# Tuning a nanobody against the putative mRNA interferase YoeB

A single lysine stands out among the mostly hydrophobic helix and strand residues that form this site on YoeB, a putative mRNA interferase from the Bacteroidota/Chlorobiota group. The binder is a 121-residue nanobody. Every structure and binding effect described here is a computed prediction, not a measurement.

Target sequence: MRLVRLDPDAVRDLAWWKGRHPQSVHKVVDLIDSIQHRPFDGPGNPEPLIGQLKGLWSRRIDDTHWLVYDVTADGIRVLACRYKLDEG

Starting nanobody: DVQLQESGGGSVQAGGSLTLSCTASGLIFYDYVMGWYRQAPGKERELIATILFGVTLEYKDSVQGRFIITRDNTGDNTKSTVTLQMNRLKPEDTAVYYCNTRNLFTGEETWGQGTRVTVSS

Residues are numbered sequentially along each chain, not by an antibody scheme. All mutations are in the binder, and each step is made on the running best and compared with it.

## Step 1

Binder V55 in CDR2 rests on target V4, I32 and D33, while T56 touches target L3 and makes a backbone hydrogen bond to Q36. What follows from V to M at position 55 with T to K at position 56?

Result: The modelled interface deteriorates, and no reliable pose emerges. The longer side chains may fit poorly, but either could be responsible.

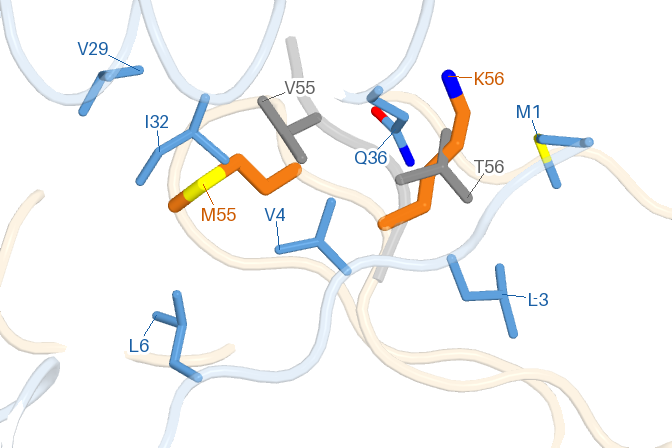
V to M at position 55 and T to K at position 56 near target L3, V4, I32 and Q36, with old side chains gray, new ones orange and target residues blue. In every panel, a dashed line is a polar contact in that particular model; the description keeps to bonds found in a majority of the models.

## Step 2

Binder Y30 in CDR1 lies against target V25 and H26, hydrogen-bonding to the histidine, and L57 grazes target L3 and V4. How does Y to G at position 30 fare with L to G at position 57?

Result: The modelled interface deteriorates sharply, leaving the pose uncertain. Two glycines probably sacrifice packing and loosen the loops.

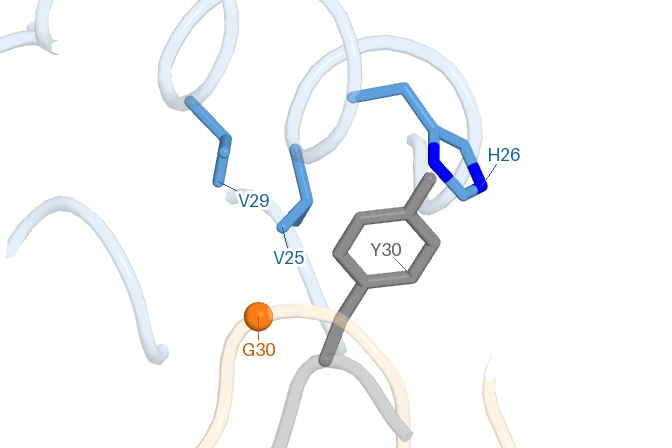
Y to G at position 30, with target V25, H26 and V29.

## Step 3

Binder G54 lightly brushes target D33 and Q36, and F105 in CDR3 covers target L14, A15 and K18. What comes of G to Y at position 54 plus F to D at position 105?

Result: A large deterioration follows, with no dependable pose. Aspartate likely suits the nonpolar patch poorly despite the nearby lysine, though the tyrosine may also contribute.

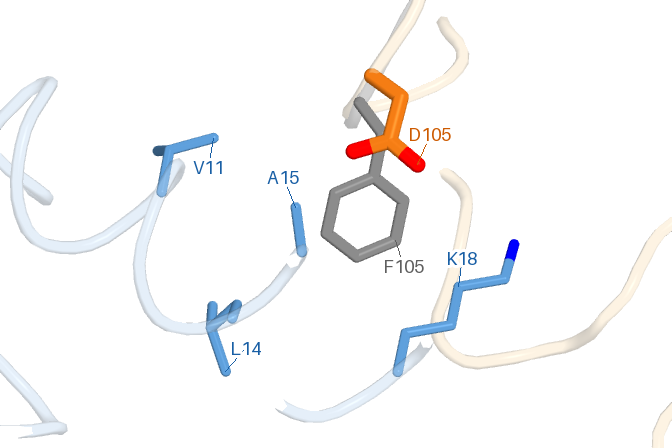
F to D at position 105, laid onto the earlier design's pose, with target V11, L14, A15 and K18.

## Step 4

Binder Y30 contacts target V25 and H26, and L104 sits on target V11. What is the effect of Y to W at position 30 with L to F at position 104?

Result: The modelled interface deteriorates. Crowding by either larger side chain is possible, but the pose is too uncertain to tell.

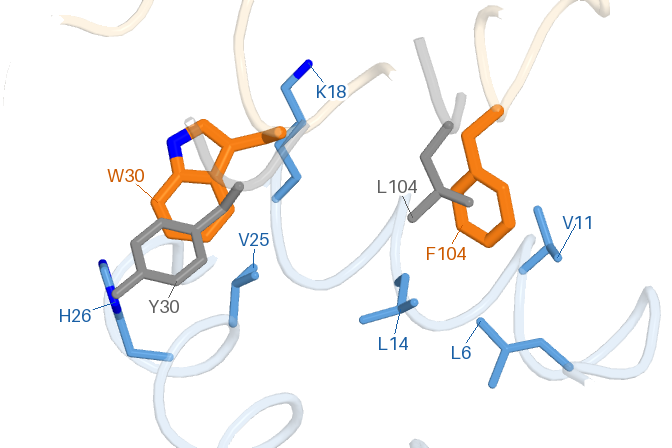
Y to W at position 30 and L to F at position 104, with target V11, L14, V25 and H26.

## Step 5

Binder Y30 meets target V25 and H26, while T56 meets target L3 and Q36. What happens when Y to G at position 30 joins T to K at position 56?

Result: The modelled interface deteriorates, without a trustworthy pose. Both mutations have appeared only in losing pairs, so their separate costs remain unknown.

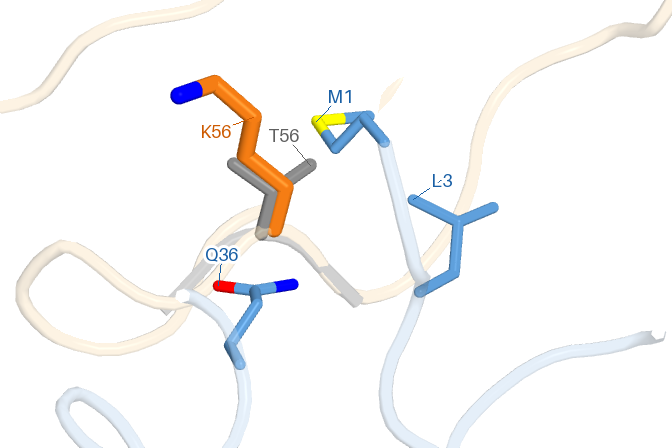
T to K at position 56, with target M1, L3 and Q36.

## Step 6

Binder F53 in CDR2 leans on target V29, and G54 skims target D33 and Q36. How does F to W at position 53 fare with G to M at position 54?

Result: The modelled interface improves greatly, making this the running best. W53 spans target L14, V29 and I32, whereas M54 only grazes Q36. The broader ring probably fills the hydrophobic surface better, although neither mutation is tested alone.

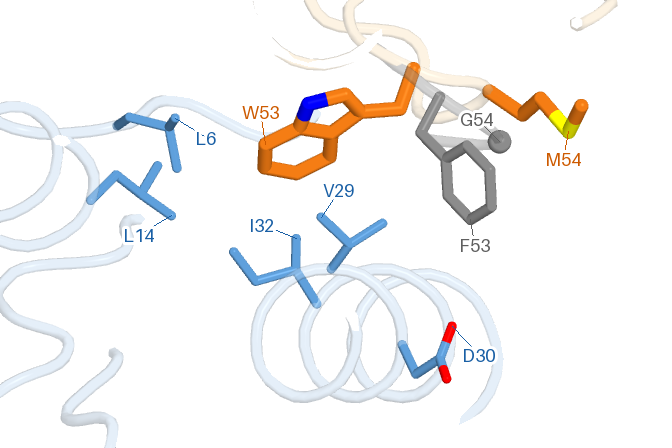
F to W at position 53 and G to M at position 54, with target L6, L14, V29 and I32.

## Step 7

Binder Y30 now rests on target H26 and V29, and D31 forms a salt bridge with target K18. What follows from Y to W at position 30 and D to F at position 31?

Result: The modelled interface deteriorates badly, and no firm pose is found. Phenylalanine cannot pair with the lysine's charge, a plausible cost alongside the tryptophan's bulk.

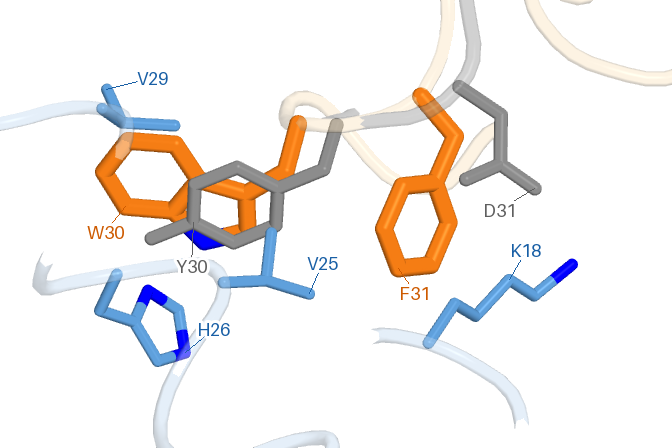
Y to W at position 30 and D to F at position 31, with target K18, V25, H26 and V29.

## Step 8

Binder D31 pairs with target K18, while F105 now covers target V11, L14 and A15. What comes of D to T at position 31 with F to I at position 105?

Result: Again the deterioration is large and the pose unreliable. Losing the charge, the flat ring or both could explain it.

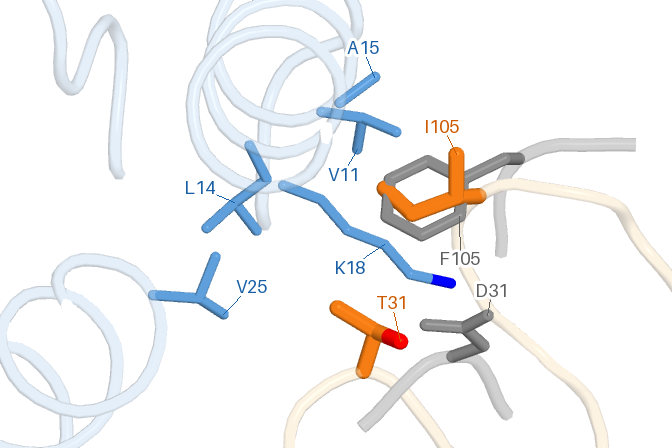
D to T at position 31 and F to I at position 105, with target V11, L14, A15 and K18.

## Step 9

Binder L57 lies on target V4, and Y59 on target L3. What is the effect of L to M at position 57 with Y to N at position 59?

Result: The modelled interface is essentially unchanged, and the running best stands. M57 only brushes target L3, V4 and L6, while N59 still touches L3. That contact appears not to need a ring.

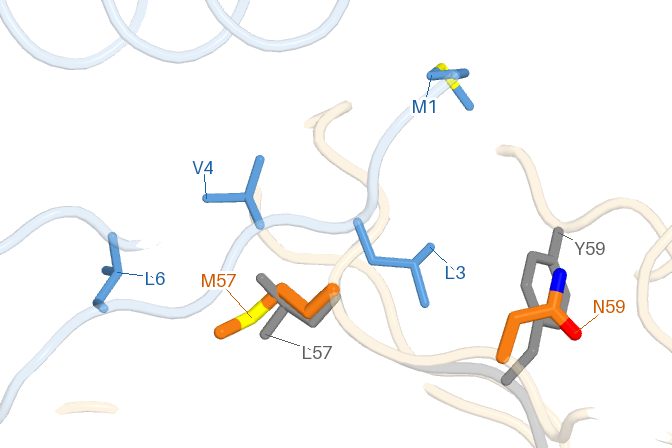
L to M at position 57 and Y to N at position 59, with target L3, V4 and L6.

## Step 10

Binder Y59 contacts target L3. How does Y to V at position 59 fare alone?

Result: The modelled interface improves, and V59 enters the running best. It touches the same leucine, so the contacts do not explain the gain. A compact nonpolar side chain may simply sit more comfortably.

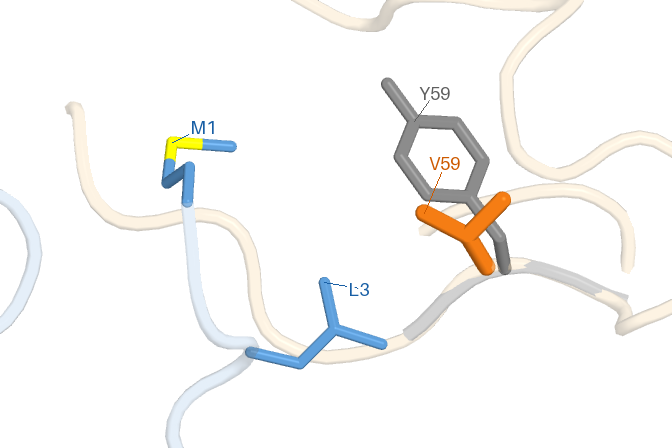
Y to V at position 59, with target M1 and L3.

## Step 11

Binder L57 sits against V4 in a target strand. What happens with L to Y at position 57?

Result: This single mutation makes the modelled interface deteriorate steeply. Y57 reaches target V4 and R5, but binder V55 loses target I32, and T56 loses a backbone-to-backbone hydrogen bond with V4. The ring seems to push CDR2 out of position.

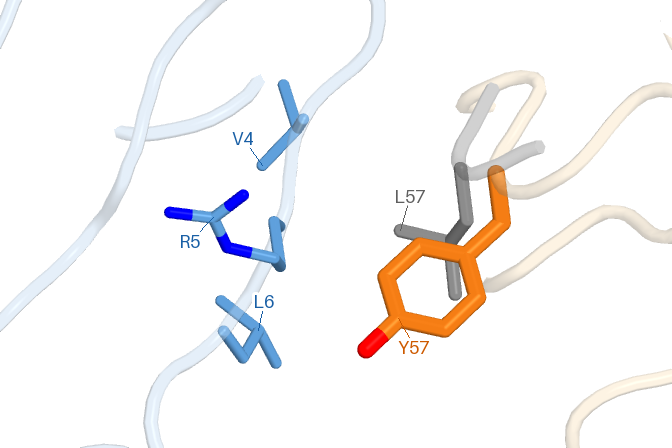
L to Y at position 57, with target V4, R5 and L6.

## Step 12

Binder V55 nestles against target V4, I32 and D33, and L57 against V4. What follows from V to Q at position 55 plus L to F at position 57?

Result: The modelled interface deteriorates severely. Q55 hydrogen-bonds to target D33 and touches Q36 but leaves V4 and I32, while F57 meets target V4, R5 and L6. Binder F105 gains target K18, and V59 loses L3. The new contacts apparently cannot offset the lost hydrophobic packing.

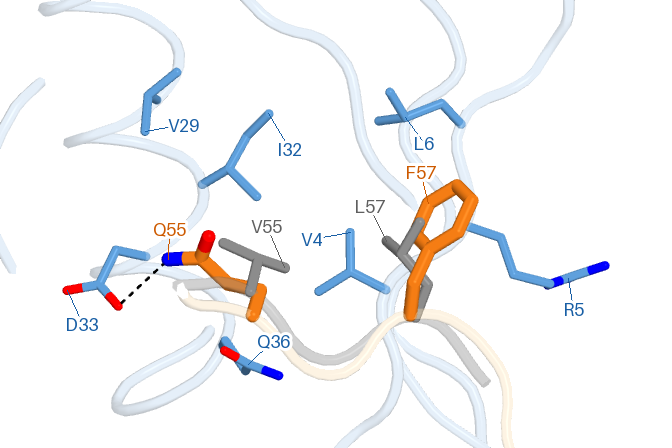
V to Q at position 55 and L to F at position 57, with target V4, R5, I32, D33 and Q36.

## Step 13

Binder L52 grazes target L6, and M54 skims target D33 and Q36. What comes of L to A at position 52 with M to Q at position 54?

Result: The modelled interface improves, and both mutations join the running best. A52 has no lasting target contact, and Q54 still only skims D33 and Q36. Binder W53 gains target L6, though Y30 loses its hydrogen bond to H26. Alanine may free room for the tryptophan, and glutamine may suit its polar neighbours, but the effects cannot be separated.

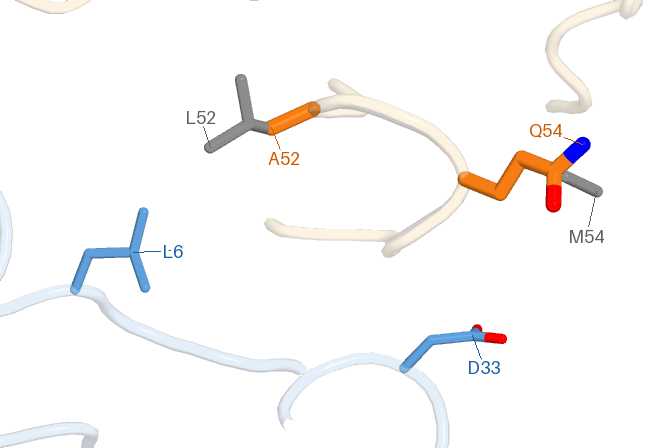
L to A at position 52 and M to Q at position 54, with target L6 and D33.

## Step 14

Binder Y30 covers target V25, H26 and V29, and L57 touches target V4. How does Y to T at position 30 fare with L to N at position 57?

Result: The modelled interface deteriorates heavily. T30 keeps only V25, N57 trades packing for a hydrogen bond to the V4 backbone, and binder T56 loses target M1. Reduced nonpolar contact is the likely cause.

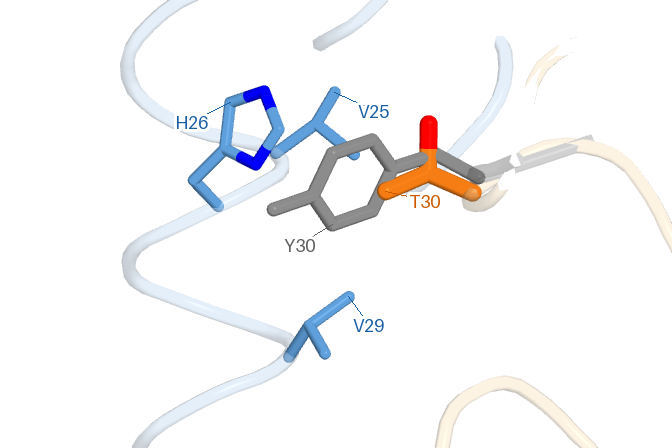
Y to T at position 30, with target V25, H26 and V29.

## Step 15

Binder Y30 spans target V25, H26 and V29, while V55 meets target V4, I32 and D33. What is the effect of Y to V at position 30 with V to T at position 55?

Result: The modelled interface deteriorates. V30 retains only V25, and T55 only V4. Valine probably lacks the tyrosine's reach, and threonine's hydroxyl may be unwelcome beside I32.

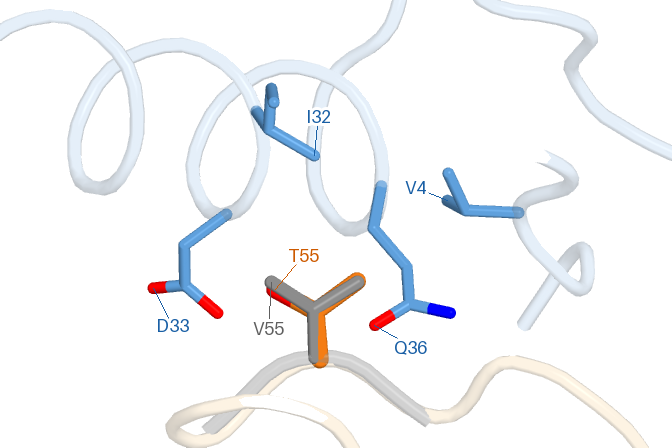
V to T at position 55, with target V4, I32, D33 and Q36.

## Step 16

Binder F105 rests on target V11, L14 and A15. What happens with F to W at position 105?

Result: The mutation causes the modelled interface to deteriorate. W105 keeps those partners and adds target K18, so the contacts do not account for the loss. Phenylalanine may simply match the patch's shape better.

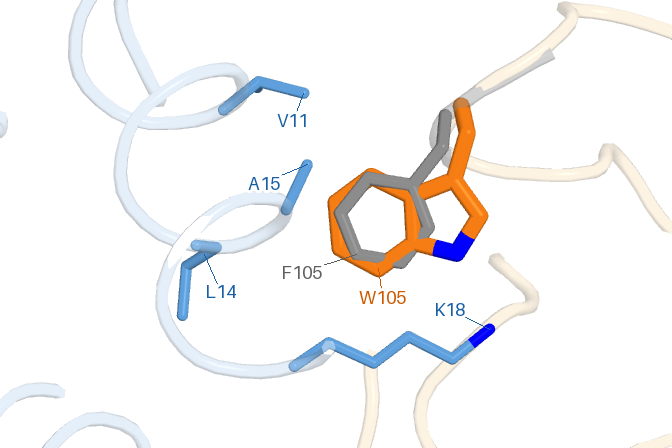
F to W at position 105, with target V11, L14, A15 and K18.

## The final design

The overall best comes from step 13 and differs from the start by A52, W53, Q54 and V59. Its modelled interface is greatly improved and confidently predicted.

Final nanobody: DVQLQESGGGSVQAGGSLTLSCTASGLIFYDYVMGWYRQAPGKERELIATIAWQVTLEVKDSVQGRFIITRDNTGDNTKSTVTLQMNRLKPEDTAVYYCNTRNLFTGEETWGQGTRVTVSS

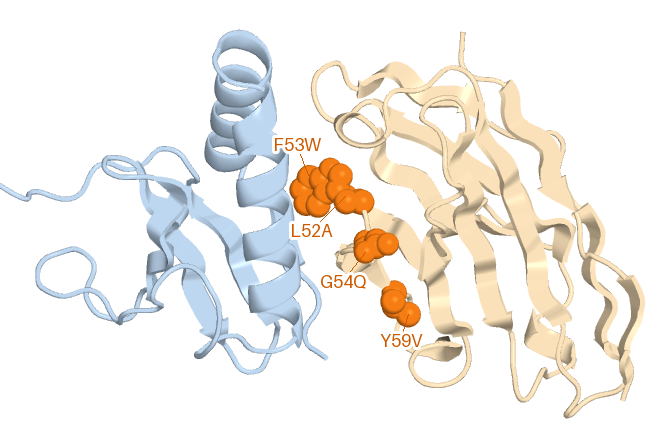
The whole final complex, with the target pale blue, the binder pale orange and side chains that differ from the start as orange spheres.

## What this target wants from a binder

The predictions favor a hydrophobic core built around binder W53, which covers target L6, L14, V29 and I32, with a small residue at 52 and glutamine at 54 beside it. Binder V55, T56, L57 and V59 follow the target's N-terminal segment, where modest aliphatic side chains and the backbone hydrogen bonds of T56 appear to fit well.

In CDR1, they favor Y30 across target V25, H26 and V29, and acidic D31 opposite K18. In CDR3, they favor L104 and F105 over the target patch formed by V11, L14 and A15.

The clearest things to avoid are tyrosine at 57 and tryptophan at 105, each unfavorable alone. Paired mutations also argue, less directly, against replacing Y30 or V55, removing the charge at 31, or putting lysine at 56. An added contact does not guarantee better predicted binding, especially when it disturbs its neighbours.